Designing a nanobody against an alphaproteobacterial single-stranded DNA-binding protein

The most distinctive residue of this site is a tyrosine, the only one in the target, sitting on a strand beside a loop rich in small residues and proline. The target is the single-stranded DNA-binding protein of an alphaproteobacterium, or possibly one domain of it; proteins of this family coat exposed single strands of DNA. Alongside the tyrosine, a short helix and its flanking loops offer several acidic side chains and a glutamine. The binder is a nanobody, a single antibody domain of 113 residues, and both chains are numbered sequentially from their first residue.

Target sequence: MPKGVSPTSATLRDLNLHDRCDNQVSLEGTLAKSCQVRYTPSGLPVTTLELEHSSSLPDTGPIKRLELQIPVVTFDTLAEQCAELPAGTRIRVIGRLNQKRWIRDNRIRWGQVEIIATAIEISHPQPNHVPHIPNQPDP

Starting nanobody sequence: EVQLVESGGGVVQPGGSLRLSCVASRISFKPHARAWYRQTPGNQRDWLATIKSGGSTIYADSVKGRFTVSRDNAKNTVYLQMNSLRPEDTALYYCRDGYSGYWGQGTLVTVSS

Predicted starting complex, target first:
């Protein structure tokens, strides 16, 4: 076997591309609005959620808050389960980032970043109940 | 647990009609979308039609105008009325619950002279 190039390098590259091309996000937030299920021509249910996230960074420089709004695309049973959830519903999404692109005027144009959901946990808010957390600042 | 039972399959001549039923055992008080599929040996299941809880319907182009889906929420039943049947409609017909994804066992439709 020649030194410096293993005959498994291409095989390892192929396997490692699958194993090392990780694209995973976990994000918690609330729905900005209620969304309706839609169906593709092949009958696949699709619901696109609008997820709002806000959190605080502790003492780490000039950025104190993380805020974003991101589409969450759900398919099949997940889409049916998420359809018509009220605005303000809290969810945790597990999924992968995606960004649509197209060509216009010989240039690549990029659309919104979205999450392609693989799992969603739906939380029901507890009305009029705020747990006490030590060391939280008072309002 | 949701269970779905399809019935009404059988043998019919070309140009004939059949009505399939899909009865769901209740675990929930709320109706969900339900869909009809069909499958021939060695092929994927093909989507035919979906009926939403409120009764609105969506059809695959291949069956539009010949098949009609309806529902009776009091009986937790969805129907597929198949008219102008053709030999290529021969398949195992399945009902699927849109919320849980559960499938029935299927009912066989054979269209032949």
């Amino acid at each position: 076997m020649p030194k410096g190039v293993s005959p498994t390098s291409a095989t390892l590259r192929d396997l490692n591309l699958h194993d090392r091309c990780d694209n995973q996000v976990s994000l918690e937030g609330t729905l900005a609005k209620s969304c309706q299920v839609r169906y593709t021509p092949s009958g696949l249910p699709v619901t696109t959620l609008e997820l709002e996230h806000s959190s605080s960074l502790p003492d780490t420089g000039p950025i104190k808050r993380l805020e974003l709004q991101i589409p969450v695309v759900t398919f099949d049973t997940l889409a049916e389960q998420c359809a018509e959830l009220p605005a303000g519903t809290r969810i945790r999404v597990i999924g992968r980032l995606n960004q649509k692109r197209w060509i216009r005027d010989n240039r690549i144009r990029w659309g919104q970043v979205e999450i392609i959901a693989t799992a969603i946990e739906i939380s029901h808010p507890q009305p009029n109940h705020v747990p006490h957390i030590p060391n939280q600042p008072d309002p | 647990e949701v269970q779905l039972v399809e019935s009404g399959g059988g043998v019919v001549q070309p140009g004939g009609s059949l009505r399939l039923s899909c009865v769901a055992s209740r675990i929930s008080f709320k109706p969900h979308a339900r869909a009809w599929y069909r499958q021939t040996p060695g092929n994927q299941r093909d989507w035919l039609a979906t009926i939403k809880s409120g009764g609105s319907t969506i059809y695959a182009d291949s069956v539009k105008g010949r098949f009609t889906v309806s529902r009776d929420n009091a009986k937790n039943t969805v129907y597929l009325q198949m008219n102008s049947l053709r030999p290529e409609d021969t398949a195992l017909y399945y009902c699927r619950d849109g919320y849980s994804g559960y499938w029935g066992q299927g009912t066989l439709v054979t269209v032949s002279s």

The structures and the outcomes here are all computed, and no binding has been measured. In the starting model, the tyrosine is target Tyr39, and three CDR2 residues of the binder rest against it: Thr50, Lys52 and Ile58. Binder Trp47, a framework residue, covers target Ser42 and Gly43. From CDR3, binder Arg96 forms a salt bridge with target Asp76, while binder Tyr99 lays its side chain on target Gln81 and hydrogen-bonds to the same residue through its backbone. Each mutant below is built on the current lead, which at the outset is this starting design.

The first mutant is Lys52Val, in CDR2. As a result of Lys52Val, predicted affinity decreases by a large margin, and the starting design stays the lead. Lys52 lies against target Tyr39 before the change; afterwards the model no longer places the binder reliably, so no new contacts can be read. Valine is shorter and uncharged, and losing lysine's long, positive chain probably hurts next to this tyrosine.

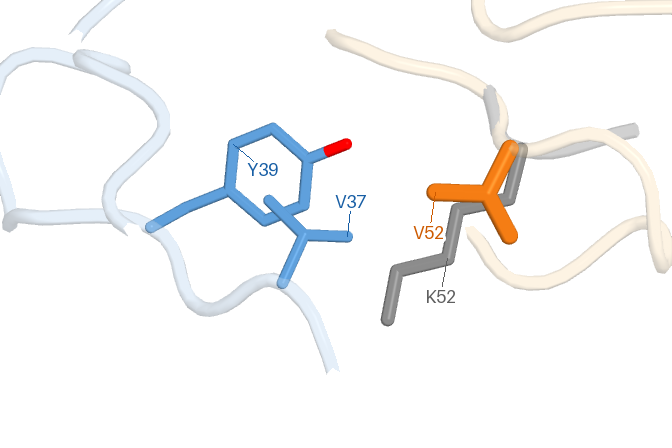
Lys52Val near target Val37 and Tyr39, with the old side chain in gray, the new one in orange and the target in blue, the variant being laid onto the earlier design's pose. These views use one predicted model apiece and draw its polar contacts as dashes; some don't hold up in repeat predictions, and the text doesn't count them.

The next mutant combines Ile58Arg in CDR2 with Gly98Lys and Tyr99Leu in CDR3. The predicted binding outcome for Ile58Arg/Gly98Lys/Tyr99Leu, with the current lead as the point of comparison, is a heavy loss, and the lead is unchanged. Before the change, Ile58 rests on target Tyr39, Gly98 grazes target Thr77 and Glu80, and Tyr99 covers Gln81. The new model is too uncertain to show what replaces those contacts. The mutant swaps a greasy residue for a charged one and removes an aromatic ring, but the three mutations arrive together and the blame cannot be divided.

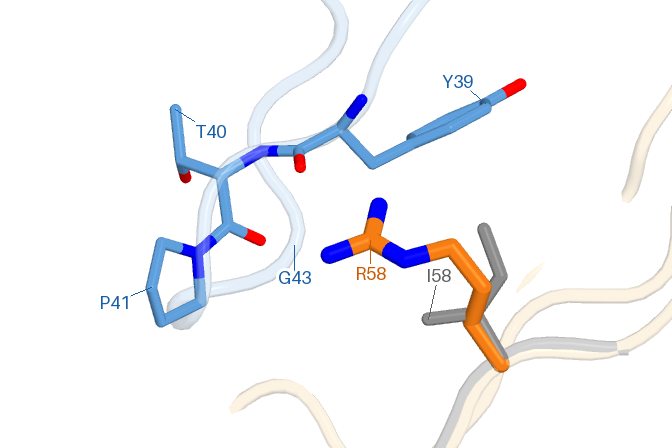
Ile58Arg near target Tyr39, Thr40, Pro41 and Gly43, with the variant laid onto the earlier design's pose.

Arg96Thr changes a single CDR3 residue. I'd call Arg96Thr a clear loser for binding the target, as far as the prediction goes: the drop is large and the lead stays put. Arg96 holds target Asp76 in a salt bridge, and with threonine there the binder's placement becomes unreliable. Threonine carries no charge, so the likeliest reason is that Asp76 loses its positive partner.

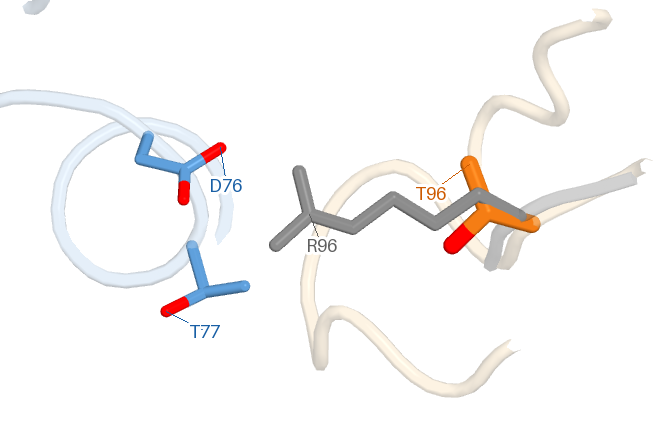
Arg96Thr near target Asp76 and Thr77, with the variant laid onto the earlier design's pose.

Tyr99Trp exchanges one aromatic residue for a larger one in CDR3. The predicted interface with the target after Tyr99Trp is plausibly more stable, a plain improvement, and this mutant becomes the current lead. Trp99 keeps the backbone hydrogen bond to target Gln81 and still covers that residue, while its side chain now also reaches target Glu80. The broader ring system probably helps by burying more of the helix surface.

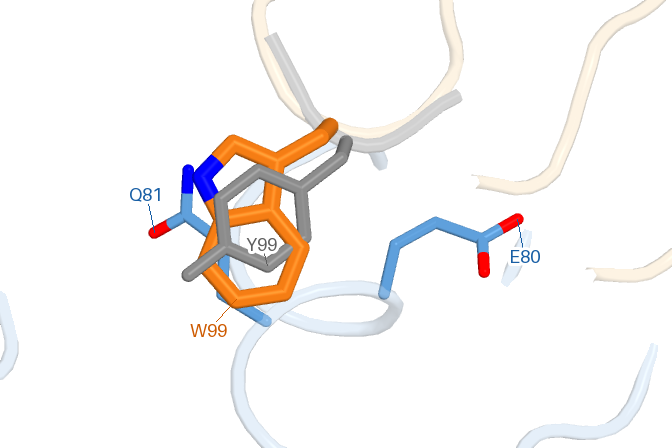
Tyr99Trp near target Glu80 and Gln81.

Ile58Val trims one carbon from a CDR2 side chain. As a result of Ile58Val, predicted affinity increases plainly, and the mutation is carried forward with Trp99. Val58 rests on target Tyr39 just as Ile58 does. The visible difference is elsewhere: binder Trp47 now also lies against target Pro41. Perhaps the smaller side chain lets the neighboring surfaces settle closer, though the contacts alone do not prove it.

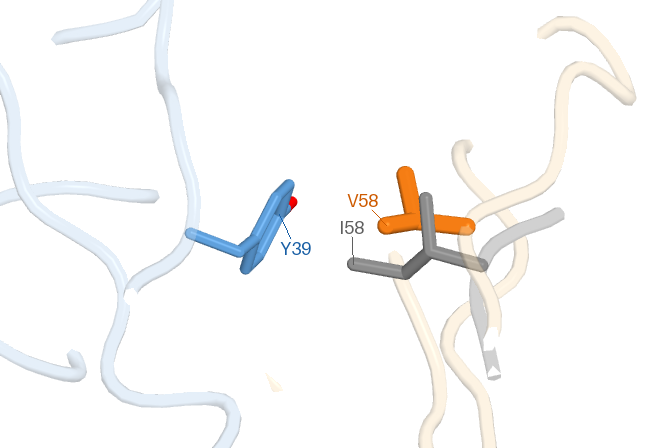
Ile58Val near target Tyr39.

Three CDR2 mutations come next: Lys52Arg, Ser53Pro and Ser56Lys. The predicted binding outcome for Lys52Arg/Ser53Pro/Ser56Lys, with the current lead as the point of comparison, is a large loss, so none of the three is kept. Lys52 is the only one of these residues in steady contact with the target beforehand, against Tyr39; Ser53 and Ser56 have no lasting contact. The mutant's pose cannot be trusted, and arginine keeps lysine's positive charge, so the contacts offer no explanation and no single mutation can be blamed.

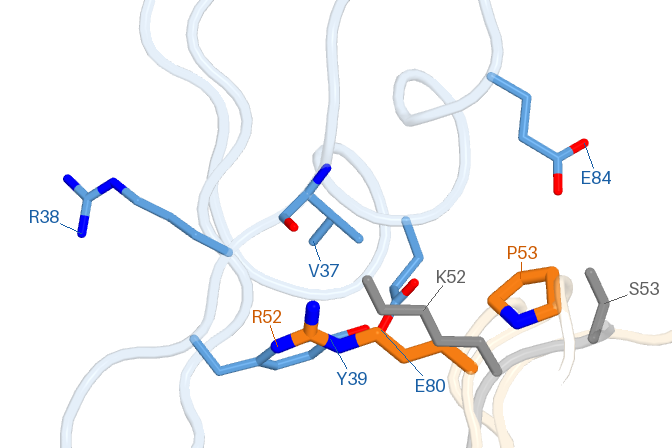
Lys52Arg and Ser53Pro near target Val37, Arg38, Tyr39, Glu80 and Glu84, with the variant laid onto the earlier design's pose.

Lys52Arg and Ser56Lys return, this time with Gly98Leu in CDR3 and with Ser53 left alone. I'd call Lys52Arg/Ser56Lys/Gly98Leu a winner for binding the target by the model's account, with a plain gain, and all three mutations enter the current lead. Where Lys52 only leans on target Tyr39, Arg52 contacts both Val37 and Tyr39, hydrogen-bonds to Tyr39 and forms a salt bridge with Glu80. Leu98 rests against Glu80, which Gly98 merely brushes. Lys56 still finds no steady partner. Extra charge pairing and extra side-chain surface both plausibly contribute, but their shares are not separated.

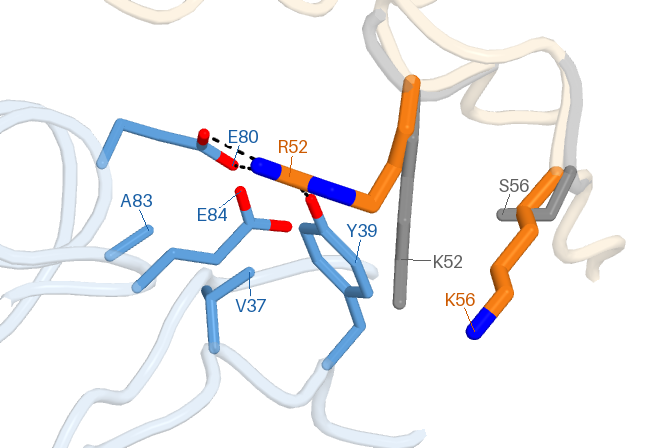
Lys52Arg and Ser56Lys near target Val37, Tyr39, Glu80, Ala83 and Glu84, with the old binder laid onto the new pose.

The following mutant alters CDR1 with Phe29Pro and Lys30Val, and CDR3 with Trp99Phe. The predicted interface with the target after Phe29Pro/Lys30Val/Trp99Phe is plausibly about as stable as before, and the current lead remains in place. Neither CDR1 position has a steady target contact before or after. Phe99 keeps the backbone hydrogen bond and its cover over target Gln81 but gives up Glu80, while binder Arg52 gains a salt bridge with target Glu84. Phenylalanine is still aromatic, which may be why so little changes, though the new salt bridge could also be offsetting a small loss.

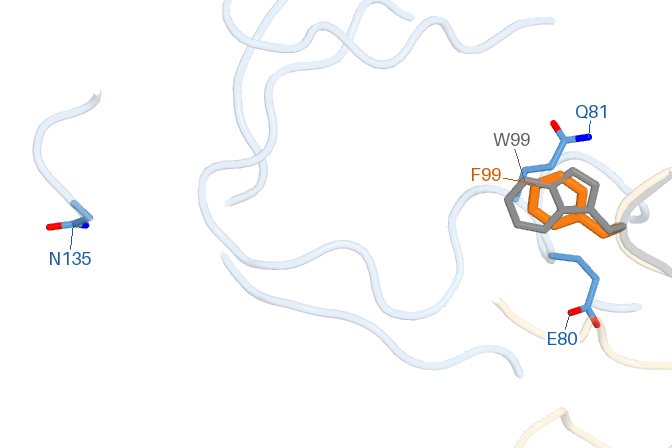
Trp99Phe near target Glu80, Gln81 and Asn135.

Ser100Thr adds a methyl group in CDR3, next to Trp99. As a result of Ser100Thr, predicted affinity holds at about the same level, and the mutation is not carried forward. Serine and threonine alike make only light contact with target Thr77. Arg52 again gains a salt bridge with target Glu84, with no clear benefit overall. The two side chains are both small and polar, which fits the flat result.

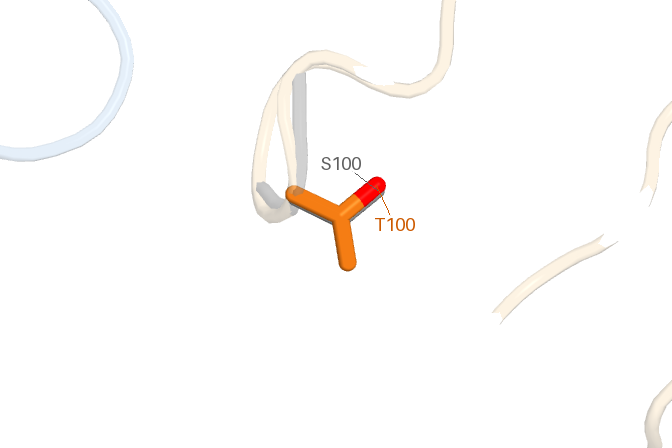
Ser100Thr, with no target residue close enough to be drawn.

Ser53Pro is tested alone in CDR2. The predicted binding outcome for Ser53Pro, with the current lead as the point of comparison, is a wash, and serine stays. Neither residue has a steady target contact, which is consistent with the small effect. Proline at 53 is therefore tolerated in this background, so it is not harmful in every setting, although the earlier failure that included it remains unexplained.

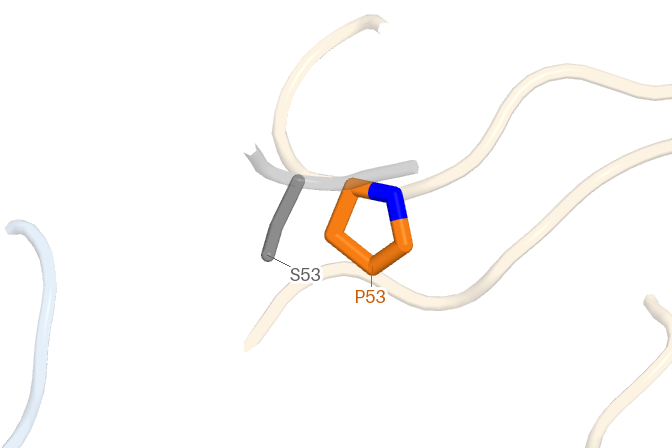
Ser53Pro, with no target residue close enough to be drawn.

Phe29Thr in CDR1, Arg52Ser in CDR2 and Ser100Asn in CDR3 are made together. I'd call Phe29Thr/Arg52Ser/Ser100Asn a loser for binding the target, with a large predicted drop, and the lead does not change. The binder shifts on the target. Arg52's contacts with Val37 and Tyr39 and its salt bridge with Glu80 give way to a faint touch on Tyr39 from Ser52. Position 29 has no steady contact either way, and position 100 only grazes Thr77 in both versions. Losing the long, charged arginine is the most visible change, but the combination does not isolate it.

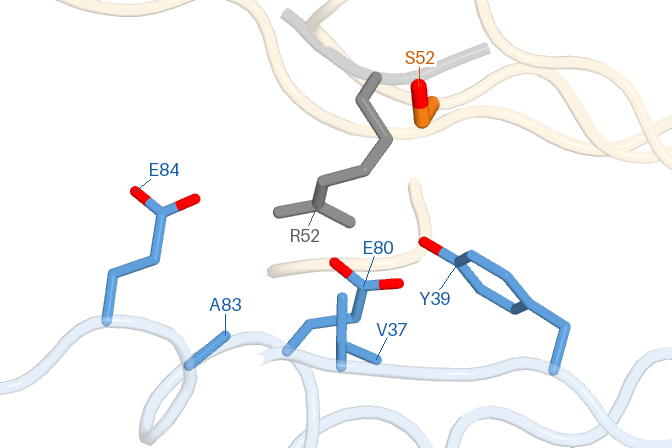
Arg52Ser near target Val37, Tyr39, Glu80, Ala83 and Glu84.

Three CDR1 mutations are tried together: Phe29Thr, Lys30His and Ala33Lys. The predicted interface with the target after Phe29Thr/Lys30His/Ala33Lys is plausibly far less stable, and the current lead holds its place. Only Ala33 is near the target beforehand, lightly touching Tyr39 and Glu80; the other two have no lasting contact. The mutant has no dependable pose. A long lysine may crowd a spot that alanine fits, but this is a guess, since the three mutations are not tested apart.

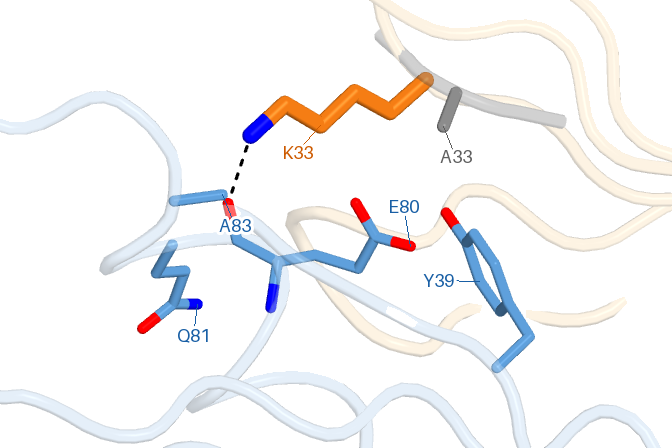
Ala33Lys near target Tyr39, Glu80, Gln81 and Ala83.

Trp99Ala strips the CDR3 aromatic back to a methyl group. As a result of Trp99Ala, predicted affinity decreases plainly, and tryptophan is retained. Ala99 still makes the backbone hydrogen bond to target Gln81, but the side-chain contacts with Glu80 and Gln81 are gone. Arg52 gains a salt bridge with target Glu84, which does not make up the difference. The likely lesson is that the backbone bond alone is not enough and the large side chain matters.

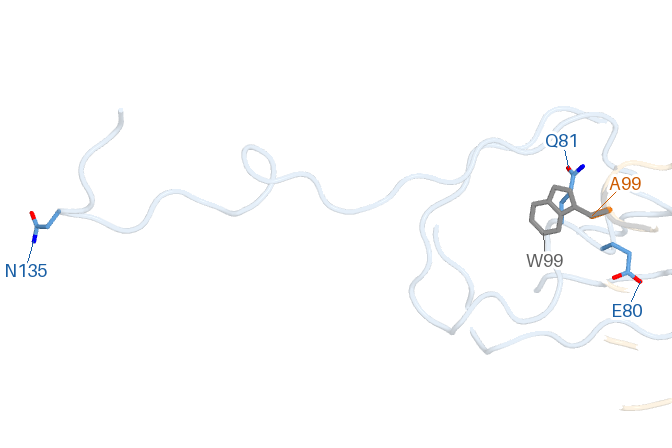
Trp99Ala near target Glu80, Gln81 and Asn135.

Phe29Trp in CDR1 is joined by Arg52Gly and Val58Leu in CDR2. The predicted binding outcome for Phe29Trp/Arg52Gly/Val58Leu, with the current lead as the point of comparison, is a large loss, and nothing is carried forward. Arg52 supplies the contacts with Val37, Tyr39 and Glu80, and Val58 rests on Tyr39; the new model is too unsure to show what remains. Glycine has no side chain with which to replace arginine's contacts, a probable part of the problem, but the other two mutations may share in it.

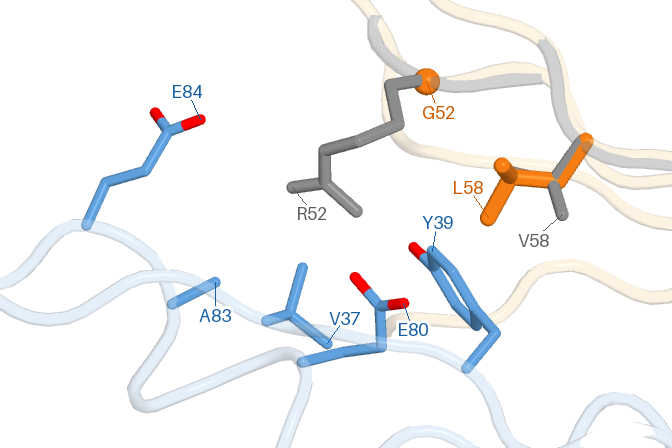
Arg52Gly and Val58Leu near target Val37, Tyr39, Glu80, Ala83 and Glu84, with the variant laid onto the earlier design's pose.

Lys30Glu in CDR1 comes with Arg96Ser and Gly101Tyr in CDR3. I'd call Lys30Glu/Arg96Ser/Gly101Tyr a loser for binding the target on the model's evidence, again by a large margin, and the lead is untouched. Arg96 is the residue bridged to target Asp76, Gly101 lightly meets Thr77, and Lys30 has no steady contact. Serine cannot supply the positive charge that Asp76 pairs with, which probably contributes, but the bulky tyrosine and the reversed charge at 30 are not ruled out.

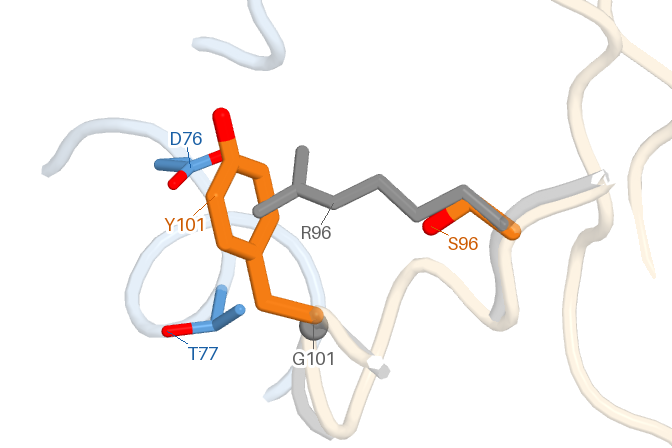
Arg96Ser and Gly101Tyr near target Asp76 and Thr77, with the variant laid onto the earlier design's pose.

Thr50Arg puts a long, charged side chain at a CDR2 position held by a small one. The predicted interface with the target after Thr50Arg is plausibly much less stable, and threonine stays in the lead. Thr50 sits against target Tyr39, and with arginine the binder can no longer be placed with confidence. Arginine is probably too large for this spot.

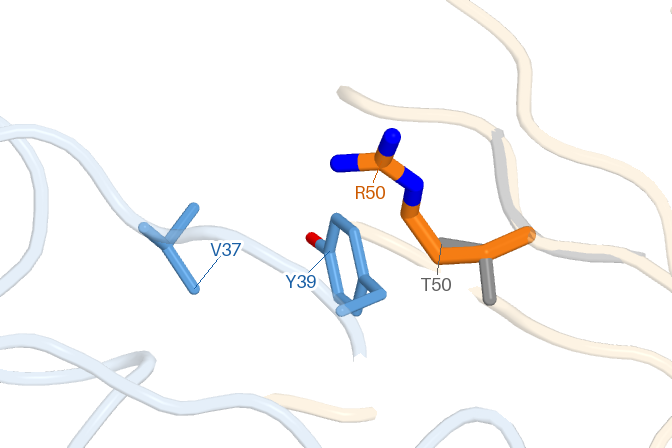
Thr50Arg near target Val37 and Tyr39, with the variant laid onto the earlier design's pose.

Lys30Met in CDR1 is combined with Arg96Tyr and Trp99Leu in CDR3. As a result of Lys30Met/Arg96Tyr/Trp99Leu, predicted affinity decreases sharply, and the current lead stands. Two anchors change at once: the arginine paired with target Asp76, and the tryptophan covering Glu80 and Gln81. No trustworthy pose replaces them. Tyrosine lacks arginine's charge and leucine lacks an aromatic ring, so either loss could contribute, but the mutant does not separate them.

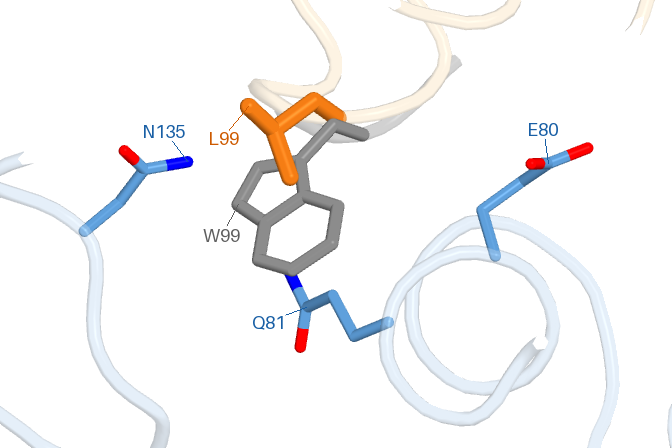
Trp99Leu near target Glu80, Gln81 and Asn135, with the variant laid onto the earlier design's pose.

The overall best design is the Lys52Arg/Ser56Lys/Gly98Leu mutant, which also carries Tyr99Trp and Ile58Val. It is predicted to bind far better than the starting nanobody.

Final nanobody sequence: EVQLVESGGGVVQPGGSLRLSCVASRISFKPHARAWYRQTPGNQRDWLATIRSGGKTVYADSVKGRFTVSRDNAKNTVYLQMNSLRPEDTALYYCRDLWSGYWGQGTLVTVSS

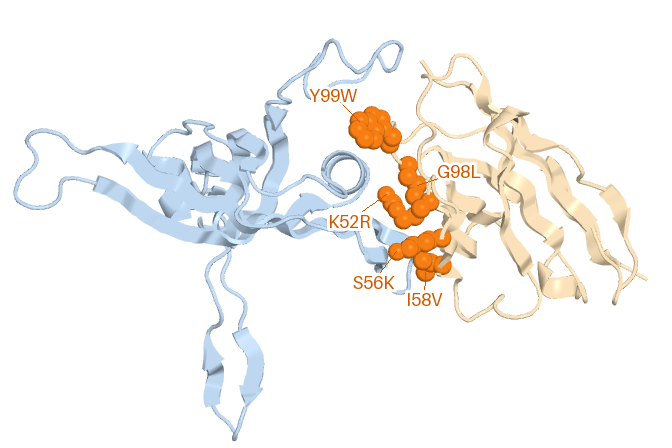
The whole final complex, with the target in pale blue, the binder in pale orange and the side chains that differ from the start as orange spheres.

For this target, the predictions favor a binder that surrounds Tyr39 with small CDR2 side chains and one long, positive one, then grips the helix and its preceding loop with CDR3. At 99, they favor a large aromatic: tryptophan improves on tyrosine, phenylalanine holds level alongside CDR1 changes, and alanine is worse even with the backbone bond to Gln81 intact. Leucine there appears only in failed combinations. At 96, arginine is the residue to keep opposite Asp76; threonine alone costs a great deal, and serine and tyrosine fail in company.

At 52, a long, positive side chain looks best. Valine fails alone, serine and glycine fail in combinations, and arginine makes the richest contacts in the final model, though it also appears in one failed combination. At 50, a small residue such as threonine is favored over arginine. At 58, valine is favored over isoleucine, while arginine and leucine are tried only in failing groups. Leucine at 98 belongs to a successful combination and touches Glu80, but its own share is unknown. Trp47 covers the Pro41 to Gly43 stretch and is never varied, so its importance is untested.

The main things to avoid are removing the charge at 96, shrinking the aromatic at 99 to alanine and forcing bulk into position 50. Lysine at 33 and tyrosine at 101 deserve caution, though neither is tested alone. Proline at 53 and threonine at 100 change little in the final background, so those positions seem less promising places to look for gains than the contacts around Tyr39, Asp76, Glu80 and Gln81.